Q: How can one small protein satisfy a site that sets an exposed strand edge, with backbone groups free to hydrogen-bond, beside greasy patches and scattered acidic side chains? The target is a DUF1833 domain-containing protein from Portibacter: MPLEVDFEIPPGLSGILTHSFVIQDIKNPINGFLSTFNVDTSQIKTIQAGRGELNARFGETNYQFIDRVSILLVDSDNPEIQREIYYLDFNSDTNNDTTLPLLSALSNVNDLMKKETFDLEIKLTFRSFSPRLIENRLIFNLQAFE
The starting minibinder, 85 residues long: SHHKKKAFYRSDMEEALKKASEEELLASLKQNLENLDPKKNPKLYKKAEKLRKKGEKGEKVDLKEIRDVIKAYLKYVEEEYNKNQ

A model of the two together, with the target as the first chain:
Amino acid sequence: MPLEVDFEIPPGLSGILTHSFVIQDIKNPINGFLSTFNVDTSQIKTIQAGRGELNARFGETNYQFIDRVSILLVDSDNPEIQREIYYLDFNSDTNNDTTLPLLSALSNVNDLMKKETFDLEIKLTFRSFSPRLIENRLIFNLQAFE
Amino acid sequence: SHHKKKAFYRSDMEEALKKASEEELLASLKQNLENLDPKKNPKLYKKAEKLRKKGEKGEKVDLKEIRDVIKAYLKYVEEEYNKNQ
């Protein structure tokens, strides 16, 4: 099940800090998606992240200023219930790419995906200050297994 | 997802600022001044500029004051970002 979200990084956010961008009340498309493929939702035991990446939409920057990434799926009604679905623990300071591939944490989010909405928290730990206004697109995929 | 395309921003600053060196704090302050409009936030700009000048002169600077200004800057950026969502 493919998903994408857009968010801006403003210029001049300090290095060494973790900056969080939270998209709230994302409508959960899981039931519509599973229905399209005639999947019995009662048979689903595991939902986890597949391929994911962060893109500079206009190719305007590389991501050298980002040291680490963590992406959390969050219960919209109870934010204490949250689970990391993607991470990047080491981004090279020589990385020139406008795309940042993310690793799946392989966390099971089946319980969180039973709700009508979820929040998504994008945590970016900066190595240096953000160099400009950046339009980002997070592209990710949630996979369901019986 | 097609939800509103809005993001809420916050920073996790308390522990990171406590661990930061004086050199890192002064560098952050200088960066903040480069991105702060003195017409929109003159009180914060004046405080930051005063501390930056003291640091450049080699005068003793209270690290707590630098941290407080950095926190105020990030709160200002947070408020501006979230206001436009």
């Amino acid at each position: 099940m493919p998903l994408e979200v857009d968010f801006e990084i403003p210029p001049g956010l300090s290095g060494i800090l973790t900056h969080s961008f939270v998209i709230q009340d994302i409508k959960n498309p899981i039931n519509g998606f599973l229905s399209t493929f005639n999947v019995d939702t009662s048979q689903i035991k595991t939902i986890q992240a597949g391929r994911g990446e962060l893109n500079a939409r206009f190719g305007e920057t590389n991501y050298q200023f980002i040291d680490r990434v963590s992406i959390l799926l969050v219960d919209s009604d109870n934010p204490e219930i949250q689970r990391e679905i993607y991470y990047l623990d080491f981004n090279s300071d020589t990385n020139n790419d406008t795309t940042l591939p993310l690793l799946s944490a392989l966390s099971n989010v089946n319980d969180l995906m039973k709700k009508e909405t979820f929040d998504l928290e994008i945590k970016l730990t900066f190595r240096s200050f953000s160099p400009r206004l950046i339009e980002n697109r997070l592209i990710f995929n949630l996979q369901a297994f019986e | 997802s097609h939800h509103k395309k809005k993001a809420f921003y916050r920073s996790d600053m308390e522990e990171a600022l406590k661990k930061a060196s004086e050199e890192e704090l002064l560098a952050s302050l200088k960066q903040n001044l480069e991105n702060l409009d003195p017409k929109k936030n003159p009180k914060l700009y004046k405080k930051a500029e005063k501390l930056r000048k003291k640091g450049e002169k080699g005068e003793k600077v209270d690290l707590k004051e630098i941290r407080d200004v950095i926190k105020a800057y990030l709160k200002y950026v947070e408020e501006e970002y979230n206001k436009n969502q």

A: By meeting each part in kind: a strand for the edge, nonpolar surface for the grease, and polar or basic groups where they find partners. Binder strand 1 (around residues 7 to 11) pairs with target residues 18 to 22, while helices 1, 2 and 4 cover the loops and nonpolar side chains nearby. Structures and changes in binding alike are computed, not measured.

Q: The first trial joins K5A/Y81F. Loop residue K5 only grazes target D6. Y81, on helix 4, packs on target E8, P10 and F21, and its side chain hydrogen-bonds to E8's backbone. Characterise the effect on binding.

A: Unfavourable: binding is predicted to suffer, so the start remains the reference. A5 packs on target I23, and F81 keeps the ring's packing but loses the hydrogen bond. That loss is a likely reason, since phenylalanine has no hydroxyl, though the pair was tested together.

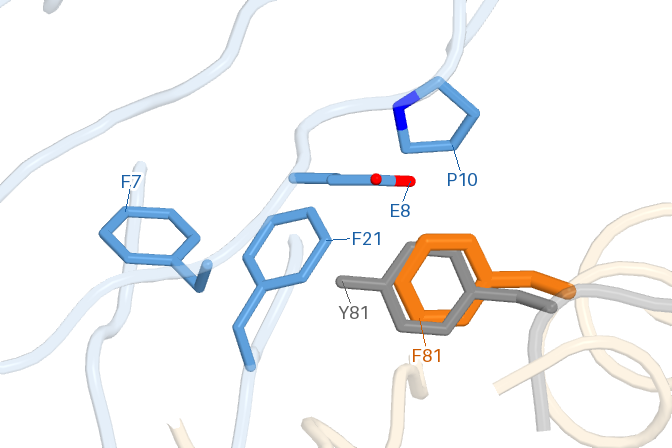
Close-up of Y81F, with the old side chain gray, the new one orange, and target F7, E8, P10 and F21 blue. Dashes in these pictures mark polar contacts in a single prediction; the discussion ignores those that don't recur across predictions.

Q: Next, F8E/M13A. F8, on strand 1, pairs backbone to backbone with target V22; M13, on helix 1, packs on target L17. True or false: this makes the binder a weaker one.

A: False; it is predicted to become stronger, and both substitutions enter the reference. E8 keeps the backbone bond. A13 hardly reaches target L17, but the binder's A16 now packs there. Perhaps a charged side chain suits a water-exposed spot better than phenylalanine, though neither change was isolated.

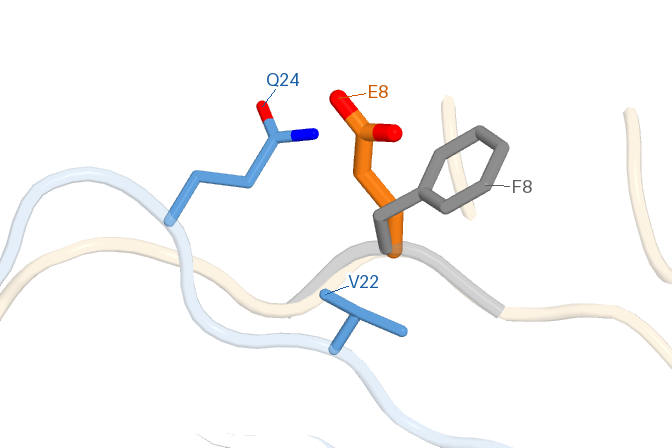
Close-up of F8E, with target V22 and Q24.

Q: Now R10K/S11G/Y81K. On strand 1, R10 pairs with the backbone of target S20 and forms a salt bridge with target E121, while S11 lies lightly against T18 and H19. Y81 has the contacts already described. Does this render the binder less effective?

A: Yes, much less effective, by prediction; the reference stands. The model settles on no trustworthy placement, so no new contacts can be read. Lysine at 81 lacks tyrosine's ring for packing on target P10 and F21, which may contribute.

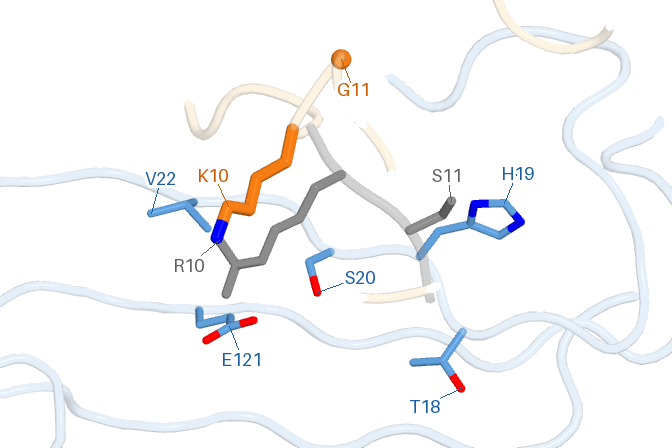
Close-up of R10K and S11G, with target T18, H19, S20, V22 and E121.

Q: Trial four is A7Y/D12N/N32H. A7, on strand 1, lightly touches target F7, V22 and I23. Loop residue D12 packs on target T18 and hydrogen-bonds to its backbone through both backbone and side chain. N32, on helix 2, skims G12 and S14. Sort it: stronger binder, weaker binder, or no change.

A: Weaker binder, by a large predicted margin, so nothing is carried forward. Y7 packs on target I23, and H32 gains a hydrogen bond to S14 and packing on F129. N12 still packs on T18 but loses both hydrogen bonds, a plausible cause of the drop.

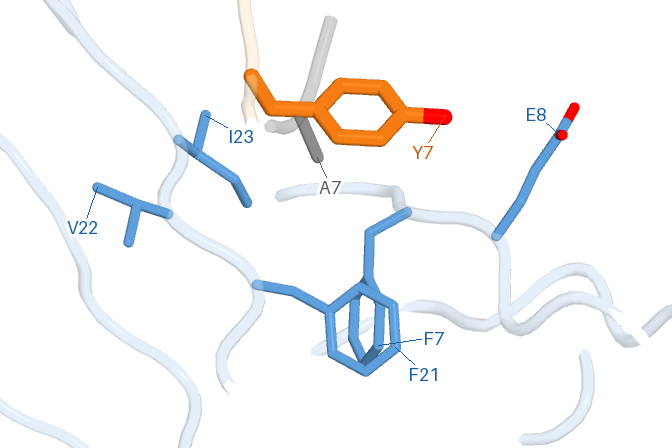
Close-up of A7Y, with target F7, E8, F21, V22 and I23.

Q: With H2Q/Q31Y/V77Y, loop residue H2 starts out packed on target D6, Q31 of helix 2 on F129, and V77 of helix 4 on P10. Would the binder bind better or worse?

A: Worse, apparently, and by a lot in the prediction; the reference is kept. No dependable arrangement emerges, so the contacts cannot explain the result or say which substitution matters most.

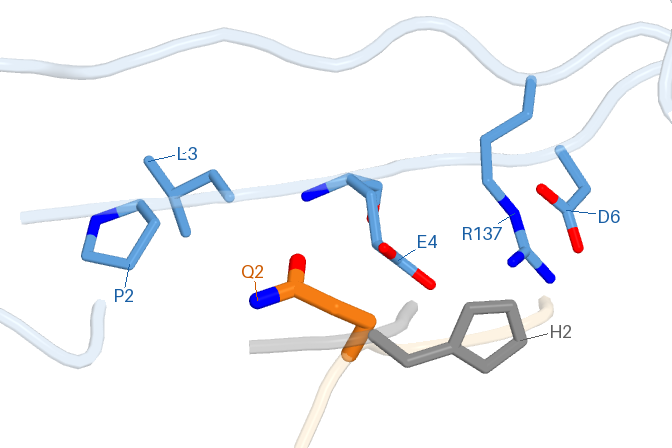
Close-up of H2Q, with target P2, L3, E4, D6 and R137.

Q: Then Y9V/L74K/Y81K. Y9, on strand 1, packs on target L13, H19 and F21 and hydrogen-bonds to H19. L74, on helix 4, lies lightly against L13, S14, L17 and H19. Y81 is as before. Characterise the effect.

A: Strongly unfavourable, as predicted, and the reference is unchanged. Again the model is unsure where the binder sits. Two aromatic rings are gone and two positive charges enter near nonpolar side chains, which may be costly, but the blame cannot be divided.

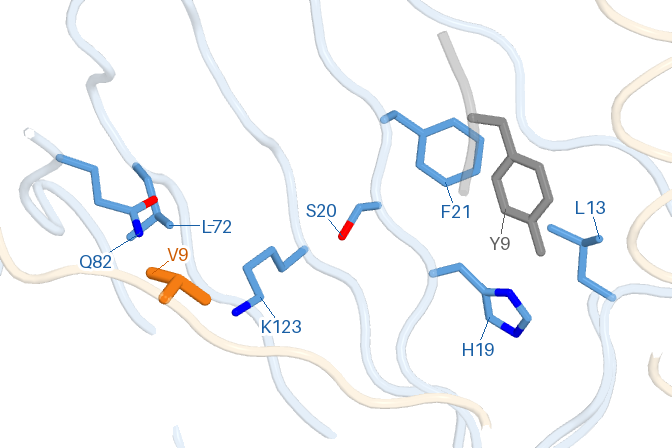
Close-up of Y9V, the variant laid onto the earlier design's pose, with target L13, H19, S20, F21, L72, Q82 and K123.

Q: Consider H3N/A7V/Y9F. Loop residue H3 pairs with the backbone of target E4 and packs on I23 and I26; A7 and Y9 have the contacts given earlier. True or false: the binder becomes weaker.

A: False; its predicted binding barely shifts, and the reference stays. N3 holds no steady contact. V7 packs on target F7 and F21, and F9 keeps all of Y9's packing without the hydrogen bond to H19. The ring may therefore matter more than the hydroxyl, unless gains elsewhere hide a loss.

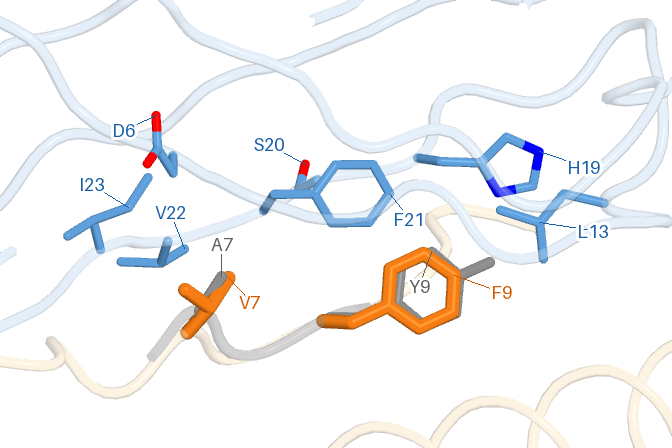
Close-up of Y9F and A7V, with target D6, L13, H19, S20, F21, V22 and I23.

Q: What about S1G/Y9I/R10M? S1, in the N-terminal loop, pairs with the backbones of target P2 and E4. Y9 and R10 have their usual partners. Does this render the binder less effective?

A: Yes, far less effective in the prediction, so the reference holds. G1 keeps only the E4 bond. I9 packs on target P10 and F21 but leaves L13 and H19. M10 keeps its backbone bond to S20, yet, being uncharged, cannot pair with E121, a probable part of the loss.

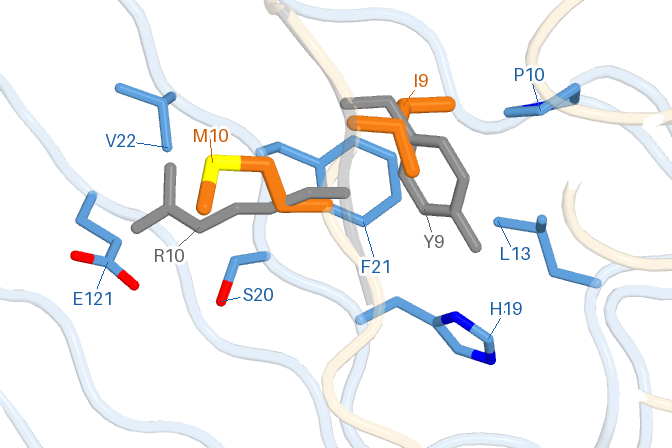
Close-up of Y9I and R10M, with target P10, L13, H19, S20, F21, V22 and E121.

Q: Now L17Y/E24V/N35E. The binder's L17, on helix 1, packs on the target's own L17. On helix 2, E24 brushes target I16 and N35 packs on G12. Stronger, weaker, or no change?

A: Weaker binder, by a plain predicted margin; the reference remains. Y17 packs on target I16 and L17, V24 still only brushes I16, and E35 reaches P11 and G12. Meanwhile the binder's S28 loses its hydrogen bond to target S14, which may hurt, but the contacts do not settle the cause.

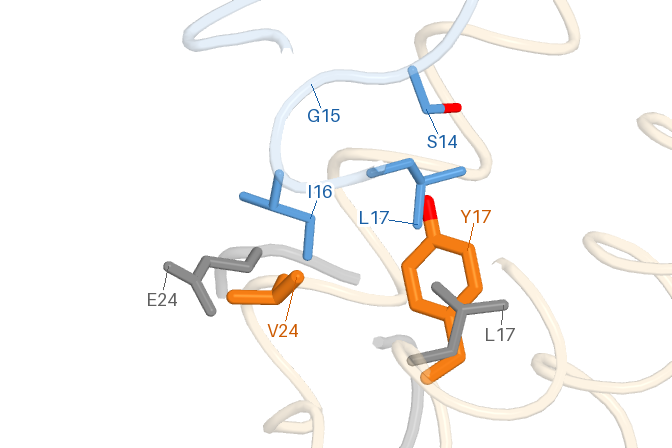
Close-up of L17Y and E24V, with target S14, G15, I16 and L17.

Q: Take K5N/N35H/N84R. K5 has no steady contact in the current reference, N35 packs on target G12, and N84, near the end of helix 4, touches nothing steadily. Would binding be better or worse?

A: Better, by prediction, and all three join the reference. N5 packs on target I23 and I26, and its side chain hydrogen-bonds to the backbones of Q24 and D25. H35 packs on P11 and G12, and R84 forms a salt bridge with E8. The added polar and charged pairings probably help, though their shares are unknown.

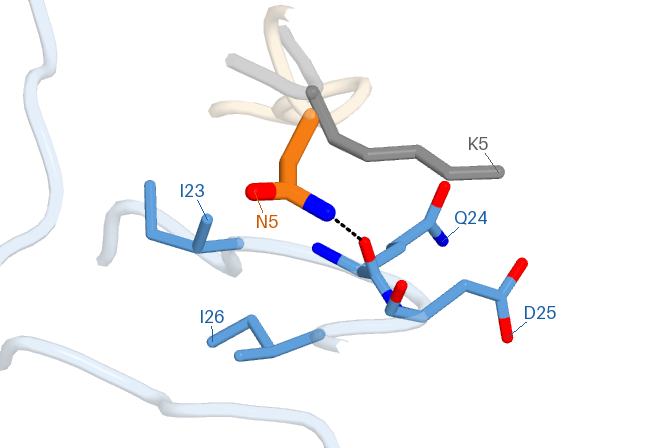
Close-up of K5N, with target I23, Q24, D25 and I26.

Q: On that reference, Y9Q/E24S. Y9 keeps its packing and its H19 bond, and E24 now packs on target I16. Characterise the effect.

A: Severely unfavourable, as predicted; the reference is retained. The binder shifts to a different placement, where Q9 lies against target S128 and F129 and S24 has only faint contacts. Glutamine cannot replace an aromatic ring, a likely factor, but E24S changed too.

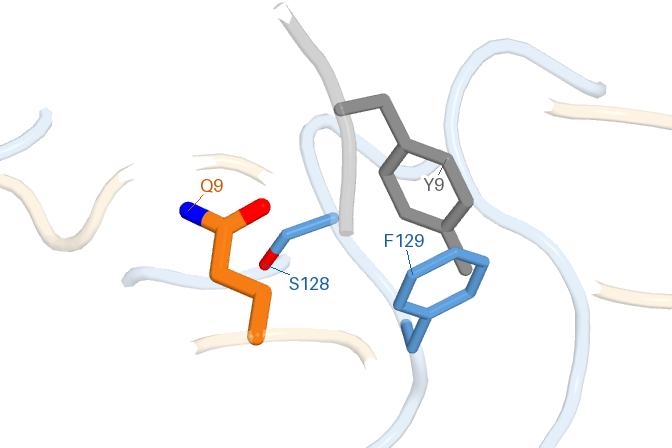
Close-up of Y9Q, the old binder laid onto the new pose, with target S128 and F129.

Q: And K6W/D12Q/H35E? Loop residue K6 pairs with the backbone of target Q24, D12 holds T18 as before, and H35 packs on P11 and G12. True or false: the binder becomes weaker.

A: True; it is predicted to become much weaker, and the reference stands. The placement changes again: W6 packs on target P10 and P11, Q12 on F21, and E35 on F129. Losing D12's hydrogen bonds to T18 is a reasonable suspect, not an isolated one.

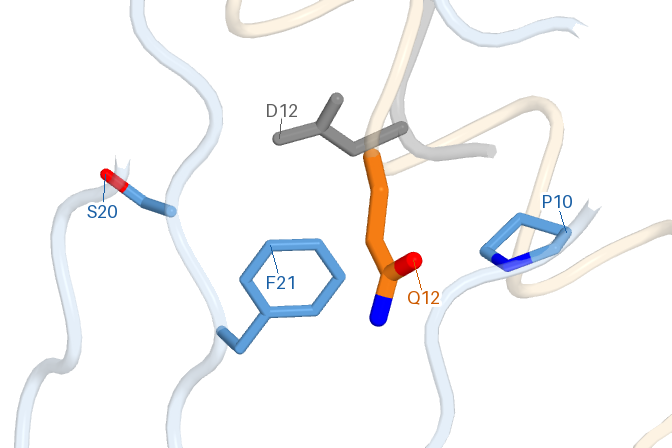
Close-up of D12Q, the old binder laid onto the new pose, with target P10, S20 and F21.

Q: Next is A7V/L17I/Y81F. A7 grazes target V22 and I23, the binder's L17 packs on the target's L17, and Y81 packs and hydrogen-bonds as at the start. Does this render the binder less effective?

A: Yes, far less effective, the prediction says, and nothing is adopted. V7 packs on target F7 and F21, but I17 has no steady contact, and F81 packs without the hydrogen bond to E8's backbone. Those two losses probably outweigh V7's gain.

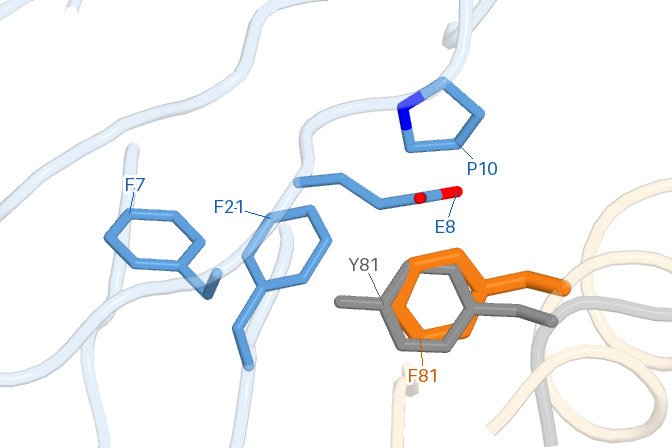
Close-up of Y81F, with target F7, E8, P10 and F21.

Q: Then A7E/E24Y, starting from the same light contacts at A7 and E24's packing on target I16. Stronger, weaker, or no change?

A: Weaker binder, with a large predicted drop; the reference is unchanged. Y24 still packs on I16. E7 only skims target D6, F7, V22 and I23, and a negative charge close to D6 is likely unwelcome, though E24Y could share the blame.

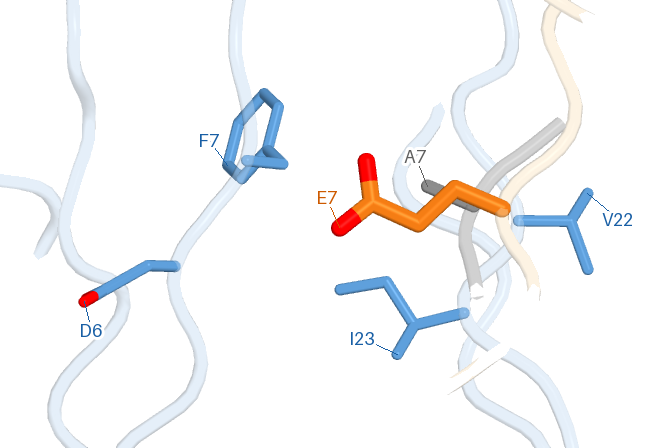
Close-up of A7E, with target D6, F7, V22 and I23.

Q: Try A7V/Q31V/Y76I. A7 is still lightly placed, Q31 packs on target F129, and Y76, on helix 4, has no steady contact. Would the binder bind better or worse?

A: Better, by prediction, and all three are carried forward. V7 packs on target F7, F21 and I23, and V31 on G12 and F129, while I76 still touches nothing steadily. Extra nonpolar contact is the likely benefit, even though the side chain of Y73 gives up its hydrogen bond to G12's backbone.

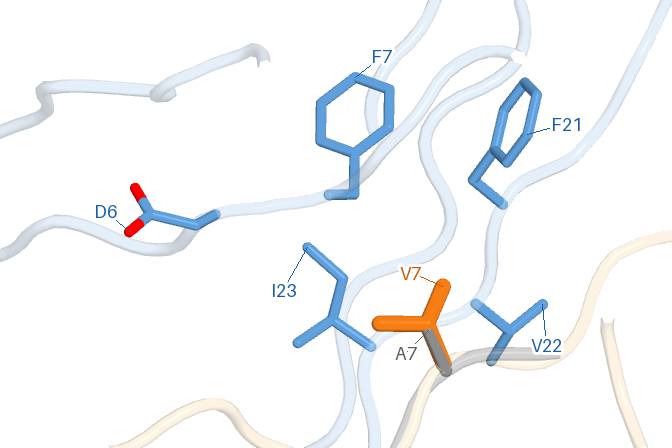
Close-up of A7V, with target D6, F7, F21, V22 and I23.

Q: From this reference, Y9S/L17M/E24D. Y9 packs on target L13, H19 and F21, the binder's L17 on the target's L17, and E24 on I16. Characterise the effect.

A: Highly unfavourable in the prediction, so the reference stays. No reliable placement results. Serine is too small to replace tyrosine's packing, which may be a major loss, but the three changes cannot be separated.

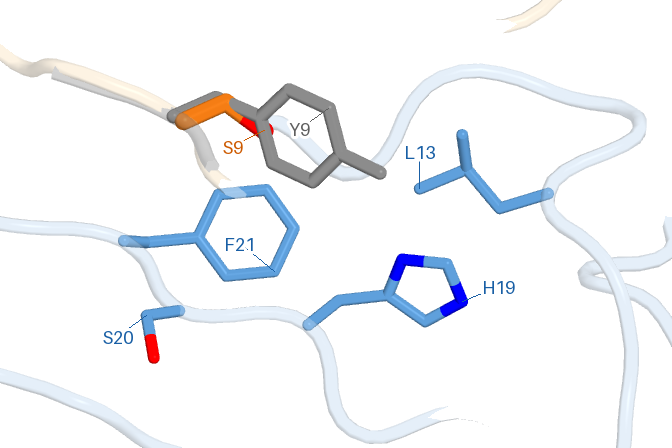
Close-up of Y9S, with target L13, H19, S20 and F21.

Q: Finally K4H/E8L/Y81R. K4, in the loop, has no steady contact. E8 pairs with target V22's backbone and hydrogen-bonds to Q24. Y81 has its familiar contacts. True or false: the binder becomes weaker.

A: True; much weaker, as predicted, and the reference stands. H4 still touches nothing steadily. L8 keeps the backbone bond and packs on Q24 but loses the hydrogen bond to it. R81 gains a salt bridge with target E8 and still packs on P10, but not F21. The new charge pairing apparently does not make up for the losses.

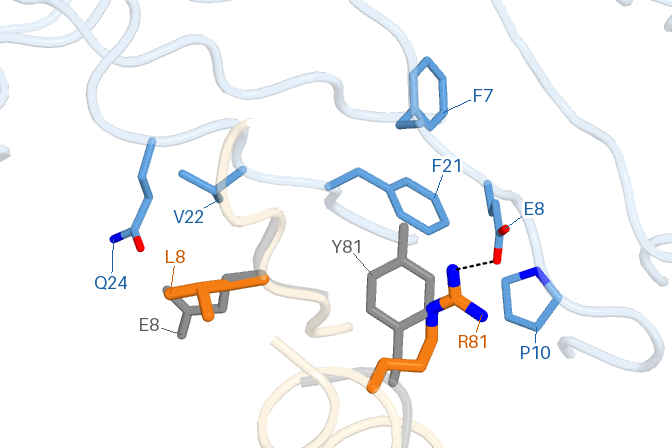
Close-up of Y81R and E8L, with target F7, E8, P10, F21, V22 and Q24.

Q: Which design ends up best?

A: The one carrying K5N/A7V/F8E/M13A/Q31V/N35H/Y76I/N84R, predicted to bind far better than the start: SHHKNKVEYRSDAEEALKKASEEELLASLKVNLEHLDPKKNPKLYKKAEKLRKKGEKGEKVDLKEIRDVIKAYLKIVEEEYNKRQ

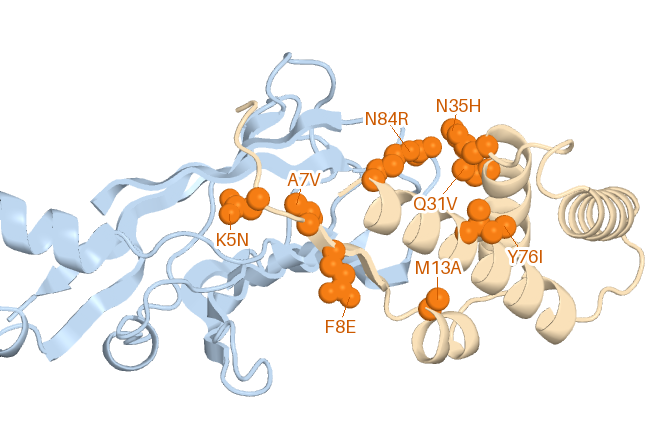
The whole final complex, target pale blue and binder pale orange, with the side chains that differ from the start as orange spheres.

Q: So what does this target want from a binder?

A: The predictions favor a strand along the target's edge, flanked by well-matched side chains. Position 9 wants an aromatic ring: phenylalanine roughly held its place, while valine, isoleucine, glutamine and serine all came in losing sets. Position 81 favors tyrosine, for both ring and hydroxyl; phenylalanine, lysine and arginine all sat in losing sets. R10 and D12 look worth keeping for their bonds to S20, E121 and T18, as does leucine at 17, though their replacements were never tested alone.

At position 7, valine appears in the final design, but its other trials were level or poor, so its value depends on its companions; tyrosine and glutamate fared badly there. Glutamate at 8, asparagine at 5, valine at 31 and histidine at 35 all arrived in winning groups, so each is favored without being proven. What to avoid is a lost ring at 9 or 81, a lost hydrogen-bonding group at 12, or an acidic side chain at 7 beside target D6. Whether any of these designs truly binds remains unknown.